# Reading an Interface Swap by Swap: A Minibinder Against a Phage Connector Protein

The target is the phage gp6-like head-tail connector protein from Alphaproteobacteria.

Target sequence: MPALISLETAKRHLLIDYDDRDEDIQAKAEEATDIVVDYLKRPDHGWTFETVPGRVRAAILLTLGVIYEDREGQVDPLSDAVRSLLHRMRDPALA

Starting minibinder, the first current lead: SAREAFASLRAFLERNGFPLSADEPSREGALRAFEDFLDRIDEEEEEEEDEEELEELEEELEEFTRRFWRFMLQLRRALRRQHQ

A model of the two together, with the target as the first chain:
């Protein structure tokens, strides 16, 4: 699914100022977006870079950090922090 | 060390002006501070219509999120060393 954070934002978050991994970082940003949107149960969310809620953007950035640091895939990319930040947006009774 | 990670949490929270948390250096305290931060950002975005101010809020969000991520990474690393 298309990323909801820009490549530049992703690189600033990861403190990467070189271009060698742009394709990998972009792919991980898309993966992080997919993970968060799936958790929210909103595959047809309709958000853009400009309309995505700040709370959702923060969750995507945190998830990106987990994926990027865990190259061996040993950690669940959907962290407890992200679950906590998004719990009120995920309530099925309110959707 | 765990003590170093907790000192970083306290400095991070103090630098960002959070009213809750600094006296309880814990993962739960850090999460609560981040939740309070995001609630504040949501309120300010709702009240602010100036595009320049909204861009500043977005930058603040990205910076705080990055600092929170680095803190949690430092904490995770400190706890792993303590485990061994």
């Amino acid at each position: 699914m298309p990323a909801l954070i820009s490549l530049e934002t992703a690189k600033r978050h990861l403190l990467i100022d070189y271009d060698d991994r742009d394709e990998d970082i972009q792919a991980k940003a898309e993966e992080a977006t997919d993970i968060v949107v799936d958790y929210l149960k909103r595959p047809d969310h309709g958000w853009t870079f400009e309309t995505v809620p700040g709370r959702v953007r923060a969750a995507i950035l945190l998830t990106l950090g987990v994926i990027y640091e865990d190259r061996e895939g040993q950690v669940d990319p959907l962290s407890d922090a992200v679950r906590s930040l998004l719990h009120r947006m995920r309530d099925p009774a309110l959707a | 060390s765990a003590r170093e990670a907790f000192a970083s949490l306290r400095a991070f929270l103090e630098r960002n002006g959070f009213p809750l948390s600094a006296d309880e250096p814990s993962r739960e305290g850090a999460l609560r501070a981040f939740e309070d931060f995001l609630d504040r950002i949501d309120e300010e975005e709702e009240e602010e219509e100036d595009e320049e101010e909204l861009e500043e809020l977005e930058e603040e969000l990205e910076e705080f999120t990055r600092r929170f991520w680095r803190f949690m990474l430092q904490l995770r690393r400190a706890l792993r060393r303590q485990h061994q």

Every structure and every outcome below is computed, judged from predicted models of the binding interface and not measured in a lab.

## Round 1: R27→Y and F34→Y

Problem: Would R27→Y plus F34→Y, both on the binder's helix 2, hurt how this binder sticks to the target?

Solution: Yes, it's predicted to hurt, and by a lot, so the current lead stays. In the lead, F34 sits against the target's L62 and L85, while R27 only grazes D80 and A81. With both swaps, the model no longer settles on a trustworthy placement. Tyrosine's hydroxyl may suit the greasy spot under F34 poorly, but the pair can't say which swap matters.

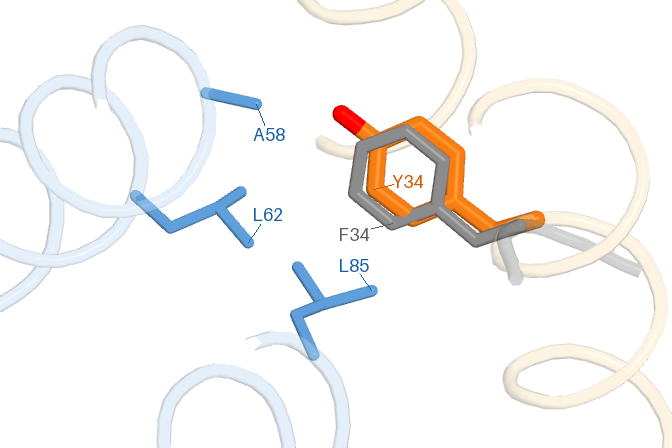
F34→Y near the target's A58, L62 and L85, with the old side chain in gray, the new one in orange and the target's residues in blue. The close-ups each come from a single predicted structure, whose polar contacts are dashed; the text goes by what most predictions agree on, which may be fewer bonds.

## Round 2: E35→V and R66→V

Problem: Is complex formation with the target favoured or disfavoured by E35→V (helix 2) with R66→V (helix 3)?

Solution: Disfavoured, by a large predicted margin; the lead is unchanged. R66 lies along the target's H13 and L15, and E35 lightly touches R55, S84 and L85. The variant has no reliable pose, so its new contacts can't be read. Valine is short and uncharged, so both positions probably lose reach as well as charge.

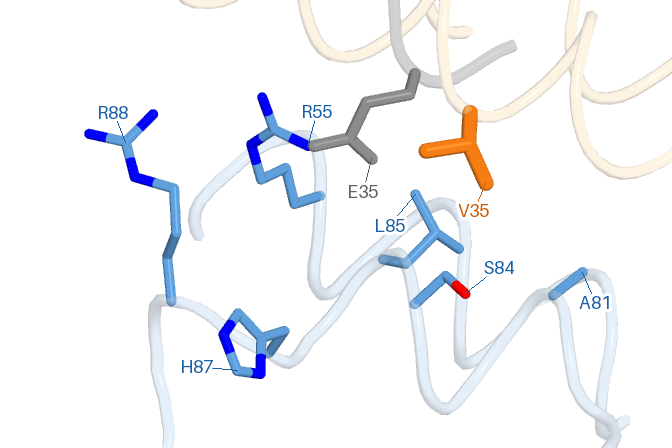
E35→V beside the target's R55, A81, S84, L85, H87 and R88.

## Round 3: F34→Y and E62→P

Problem: State whether F34→Y together with E62→P, on helices 2 and 3, is favourable or unfavourable for binding.

Solution: Unfavourable, with a large predicted drop, and neither swap is kept. E62 rests on the target's T9 and forms a salt bridge with its R12; F34 again covers L62 and L85. The model loses its grip on where the binder sits. Proline tends to disrupt a helix and can't replace the glutamate's charge, a likely problem, though F34→Y may contribute too.

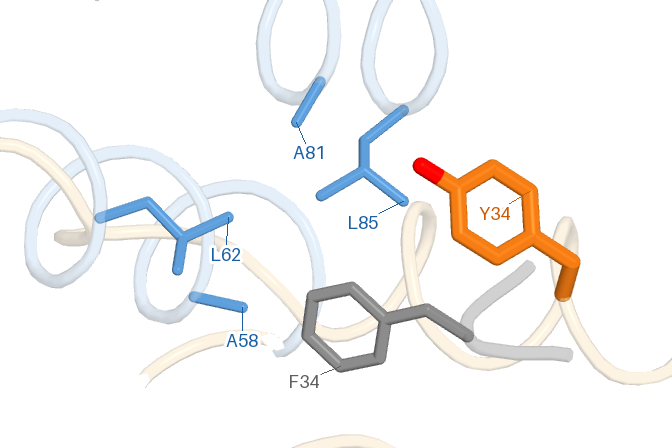
F34→Y near the target's A58, L62, A81 and L85.

## Round 4: L38→F and L73→Y

Problem: Statement: L38→F (helix 2) with L73→Y (helix 3) would impair recognition of the target. True?

Solution: True, recognition would be impaired, and the predicted loss is large. The current lead holds. Its L38 nestles against the target's R55 and L85, and its L73 leans on E69. No dependable docking emerges for the variant. Both newcomers are bulkier than leucine, so crowding is a plausible cause, but the two effects can't be separated.

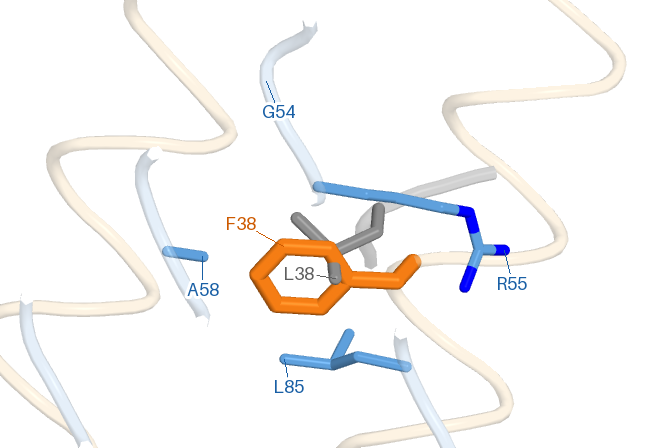
L38→F beside the target's G54, R55, A58 and L85.

## Round 5: E58→V and T65→S

Problem: Is binding better after E58→V and T65→S, both on helix 3, or not?

Solution: Not. It's predicted to be much worse, and the lead stays put. E58 pairs its negative charge with the target's R57, while T65 fits against A58, L61 and L62. After the swaps, the predicted placement can't be trusted. Valine has no charge or polar group to offer R57, and serine lacks threonine's methyl; either loss could matter.

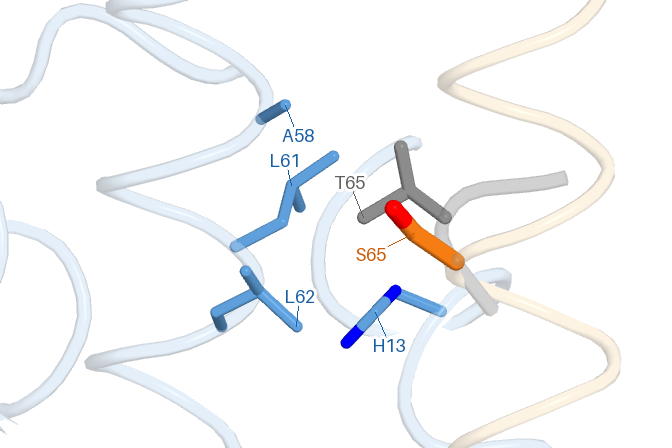
T65→S near the target's H13, A58, L61 and L62.

## Round 6: E58→R and E62→D

Problem: Would E58→R and E62→D, one helical turn apart on helix 3, hurt how this binder sticks to the target?

Solution: No, it should help, actually: the prediction is plainly better, and this pair becomes the current lead. The old E58 had a salt bridge with the target's R57, and E62 had one with R12. Now R58's side chain hydrogen-bonds to the backbone of F49 and V52, while D62 forms a salt bridge with R57. R58 also lies close to R57, a like-charge contact that D62 may help offset. The gain belongs to the pair.

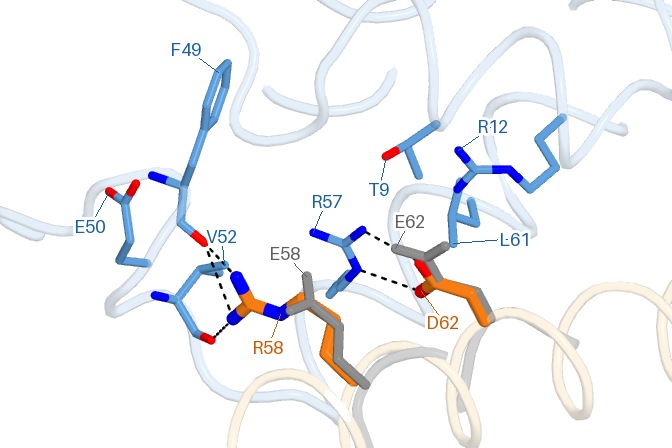
E58→R and E62→D beside the target's T9, R12, F49, E50, V52, R57 and L61.

## Round 7: E35→M and E46→A

Problem: Is complex formation with the target favoured or disfavoured by E35→M and E46→A on helix 2?

Solution: Neither; predicted formation is essentially unaffected, and the lead from Round 6 remains. E35 hydrogen-bonds to the target's S84 and lies against L85. M35 gives up that bond but still rests on S84. E46 has no steady target contact before or after its swap. Methionine's long, flexible side chain may make up for the lost polar contact.

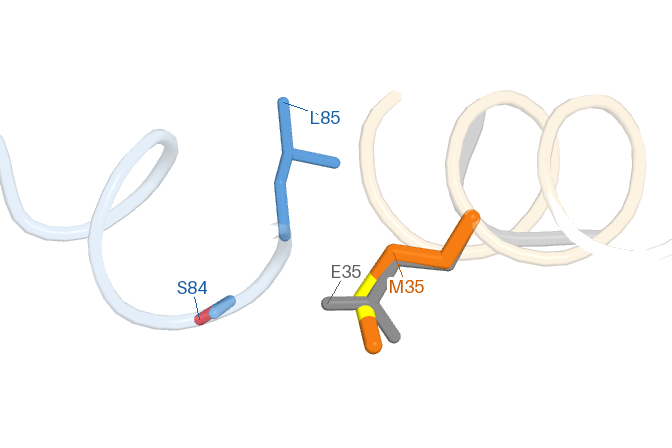
E35→M near the target's S84 and L85.

## Round 8: E14→A and R27→Y

Problem: State whether E14→A (helix 1) with R27→Y (helix 2) is favourable or unfavourable for binding.

Solution: Neither; it looks neutral in the prediction, so the lead isn't replaced. Neither position steadily touches the target, before or after. Elsewhere, the binder's W69 gains contact with the target's L62, while F68 loses it. E45 and R58 each lose a hydrogen bond, to the backbone of G54 and V52 respectively. Those shifts don't add up to a clear predicted change.

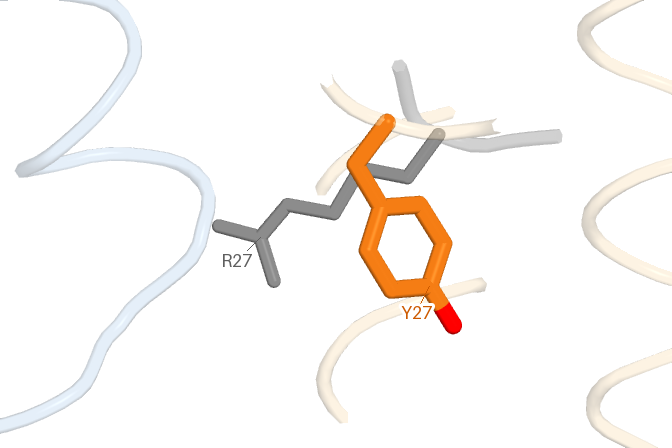
R27→Y, with no target residue close enough to be drawn.

## Round 9: R58→I and D62→W

Problem: Statement: R58→I with D62→W, both on helix 3, would impair recognition of the target. True?

Solution: True, recognition would be impaired, with a large predicted loss. The lead keeps R58, which reaches the backbone of F49 and V52, and D62, which pairs with the target's R57. The variant yields no firm pose. Isoleucine and tryptophan remove both charges from a polar, charged patch, the likeliest reason, though the blame can't be divided.

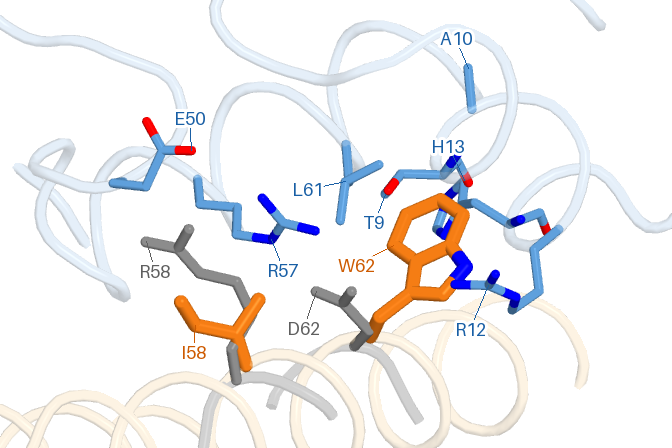
R58→I and D62→W near the target's T9, A10, R12, H13, E50, R57 and L61.

## Round 10: R58→K and W69→Y

Problem: Is binding better after R58→K and W69→Y on helix 3, or not?

Solution: Not better; it's predicted to be about unchanged, and the lead carries on. K58 loses arginine's hydrogen bonds to the F49 and V52 backbone but still lies along R57. Y69 keeps W69's contacts with the target's H13 and G65 and drops those with V66 and E69. Both swaps are conservative: one keeps a positive charge, the other an aromatic ring, which may be why the lost contacts cost so little.

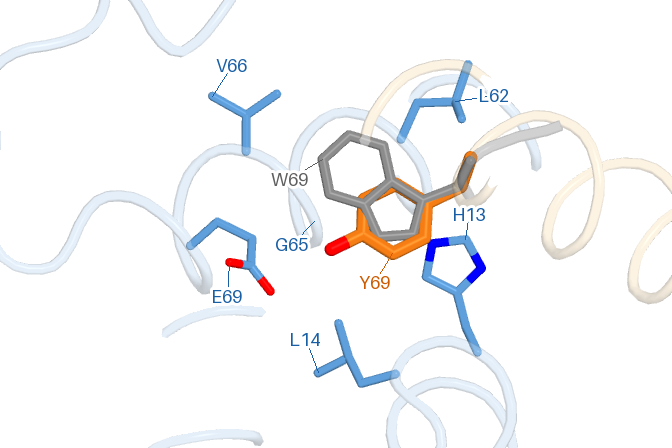
W69→Y beside the target's H13, L14, L62, G65, V66 and E69.

## Round 11: L61→W and R66→Y

Problem: Would L61→W and R66→Y on helix 3 hurt how this binder sticks to the target?

Solution: No, likely no real effect, so the lead stands. L61 touches the target's G54 and R57, and W61 keeps only G54. R66 covers H13 and L15, and Y66 keeps only H13. On helix 2, R27 gains a hydrogen bond to the backbone of P77, but D39 loses its salt bridge with R88, and L38 its contact with L85. These gains and losses may roughly cancel.

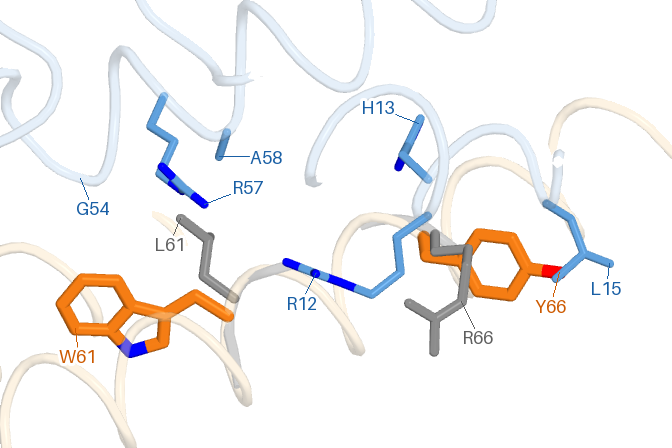
L61→W and R66→Y near the target's R12, H13, L15, G54, R57 and A58.

## Round 12: D42→Y and W69→I

Problem: Is complex formation with the target favoured or disfavoured by D42→Y (helix 2) with W69→I (helix 3)?

Solution: Disfavoured, and strongly so in the prediction; the lead is kept. D42 makes a salt bridge with the target's R55, and W69 spreads over H13, G65, V66 and E69. The variant can't be placed with confidence. Tyrosine can't supply the lost negative charge, and isoleucine is smaller and not aromatic. Either change could be behind the loss.

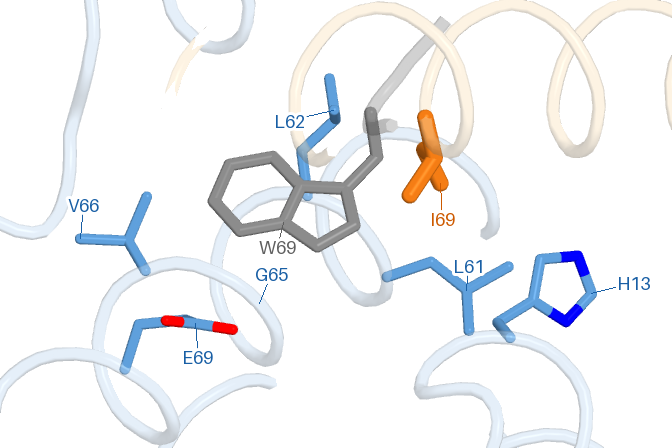
W69→I beside the target's H13, L61, L62, G65, V66 and E69.

## Round 13: D39→W and T65→N

Problem: State whether D39→W (helix 2) with T65→N (helix 3) is favourable or unfavourable for binding.

Solution: Unfavourable, by a large predicted margin, and the lead goes on unchanged. D39 forms salt bridges with both R55 and R88 of the target, and T65 sits among A58, L61 and L62. With the swaps in, the modelled pose is too uncertain to interpret. Tryptophan can't balance two arginines, and asparagine brings a polar amide to an apolar pocket, so both are suspects.

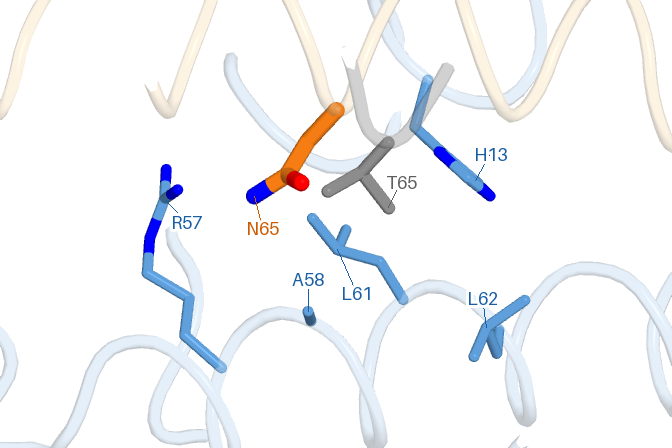
T65→N near the target's H13, R57, A58, L61 and L62.

## Round 14: F68→P and R77→N

Problem: Statement: F68→P with R77→N, both on helix 3, would impair recognition of the target. True?

Solution: True, recognition would be impaired, with a large predicted loss; neither swap joins the lead. F68 presses on the target's L62 and A81, and R77 forms a salt bridge with E69. The model finds no convincing arrangement for the variant. Proline probably disturbs the helix as well as removing the aromatic ring, but losing R77's charge may also count.

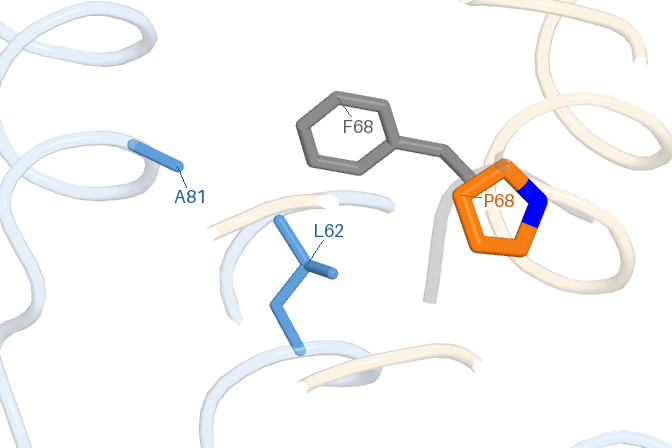
F68→P beside the target's L62 and A81.

## Round 15: L38→N and R58→E

Problem: Is binding better after L38→N (helix 2) and R58→E (helix 3), or not?

Solution: Not. It's predicted to be far worse, so the lead survives. L38 contacts the target's R55 and L85, and R58 bonds to the F49 and V52 backbone. The variant's placement is unreliable. The starting design carried E58 and still docked confidently, so L38→N, which puts a polar group against L85, is a reasonable suspect, though not an isolated one.

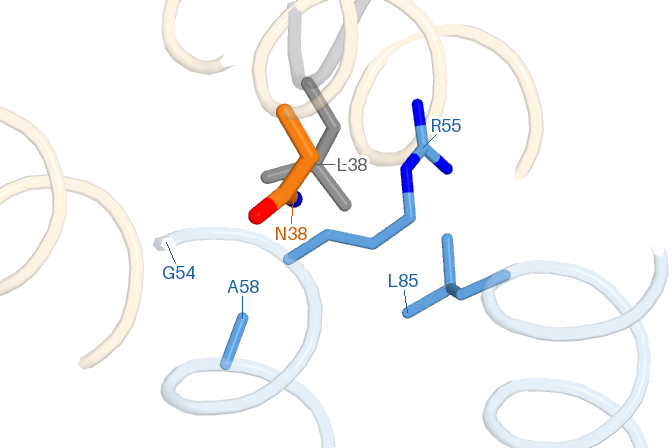
L38→N near the target's G54, R55, A58 and L85.

## Round 16: S21→P and E59→D

Problem: Would S21→P, in a loop, and E59→D, on helix 3, hurt how this binder sticks to the target?

Solution: No, it should help, actually. The predicted improvement is plain, and the pair joins R58 and D62 in the new current lead. Neither position steadily touches the target, before or after. Nearby, R58 trades its hydrogen bond to the V52 backbone for one to E50, and R66 comes close to the like-charged R12. These contacts don't clearly explain the gain.

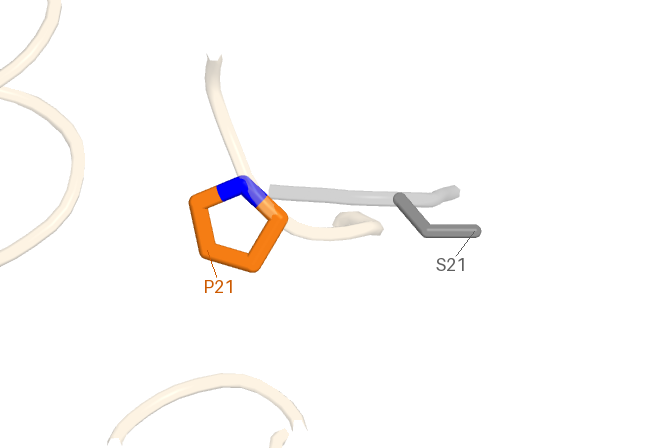
S21→P, with no target residue close enough to be drawn.

## Round 17: R58→T and L61→H

Problem: Is complex formation with the target favoured or disfavoured by R58→T and L61→H on helix 3?

Solution: Disfavoured, with a large predicted loss, and the lead from Round 16 holds. There, R58 bonds to the backbone of F49 and E50 and lies along R57, while L61 rests on G54. The variant gives no pose worth trusting. Threonine is much shorter than arginine and carries no charge, so it probably can't do the same job, but L61→H may share the blame.

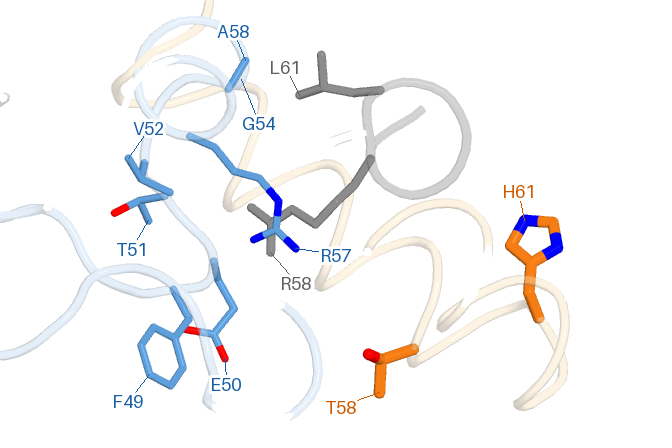
R58→T and L61→H beside the target's F49, E50, T51, V52, G54, R57 and A58.

## Round 18: R58→Y and D62→Y

Problem: State whether R58→Y with D62→Y on helix 3 is favourable or unfavourable for binding.

Solution: Unfavourable; the predicted drop is large, and the lead isn't replaced. This time the binder docks in a different pose. R58's backbone bonds disappear, and Y58 sits on G54 and R57. D62 had salt bridges with R12 and R57, whereas Y62 lies against H13, L61 and L62. The new contacts are real enough in the model, but they replace charge pairing with aromatic surface, which probably suits the two arginines less well.

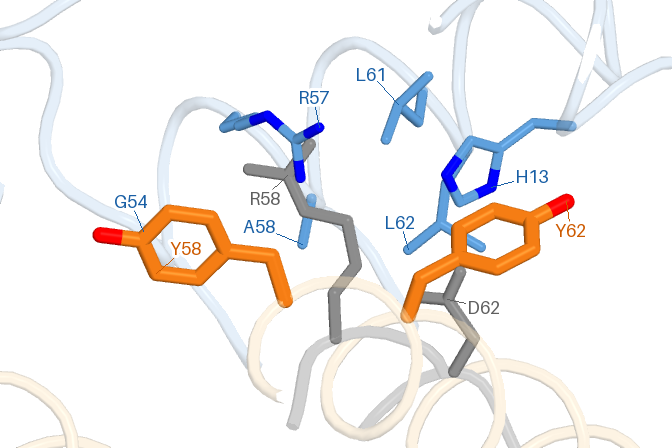
R58→Y and D62→Y near the target's H13, G54, R57, A58, L61 and L62.

## The design that comes out ahead

The overall best is the lead from Round 16, which carries E58→R, E62→D, S21→P and E59→D. It is predicted to be far better than the starting design.

Final sequence: SAREAFASLRAFLERNGFPLPADEPSREGALRAFEDFLDRIDEEEEEEEDEEELEELRDELDEFTRRFWRFMLQLRRALRRQHQ

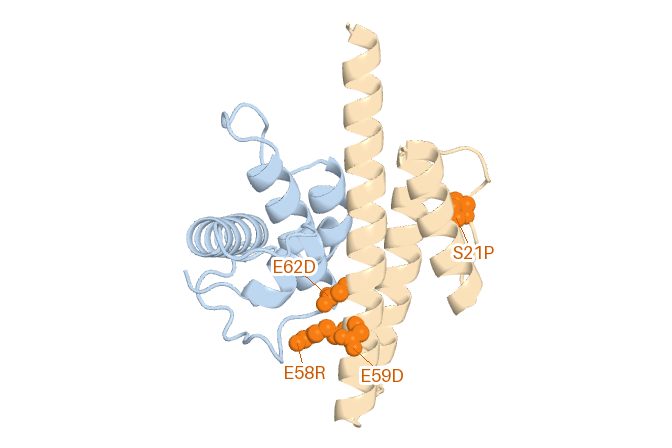
The whole final complex, with the target in pale blue, the binder in pale orange and the side chains that differ from the start as orange spheres.

## What this target wants from a binder

The predictions favor two binder helices that match charge with charge around a greasy center. Since every round changes two residues, most of these lessons are leanings.

At the center, the target's A58, L62, A81 and L85 call for apolar side chains of the right size: F34, L38 and F68, with T65 tucked in beside them. Every swap tried at these four positions came with a large predicted loss, including F34→Y twice.

Around that center, the target's arginines want acids. D39 and D42 answer R55, with D39 also reaching R88, and D62 answers R12 and R57. Trading any of these for a large aromatic went badly in each pair tried.

Position 58 favors a long, positively charged side chain that can reach the backbone of the F49–V52 loop. Lysine looked tolerable, while valine, isoleucine, threonine and tyrosine all appeared in failing pairs. Glutamate worked in the starting design, but the lead that replaced it has arginine.

Position 69 seems to want an aromatic ring: tyrosine held steady, but isoleucine was in a failing pair. Near E69, L73 and R77 are best left alone on present evidence. Positions 35, 61 and 66 have some freedom, since methionine, tryptophan and tyrosine respectively were tolerated there, but valine at 35 and 66 and histidine at 61 came with losses.

Avoid proline within helix 3, and be wary of uncharged replacements where an acid faces an arginine. Finally, don't ignore residues away from the interface: S21→P and E59→D touch nothing on the target, yet together they bring a predicted gain.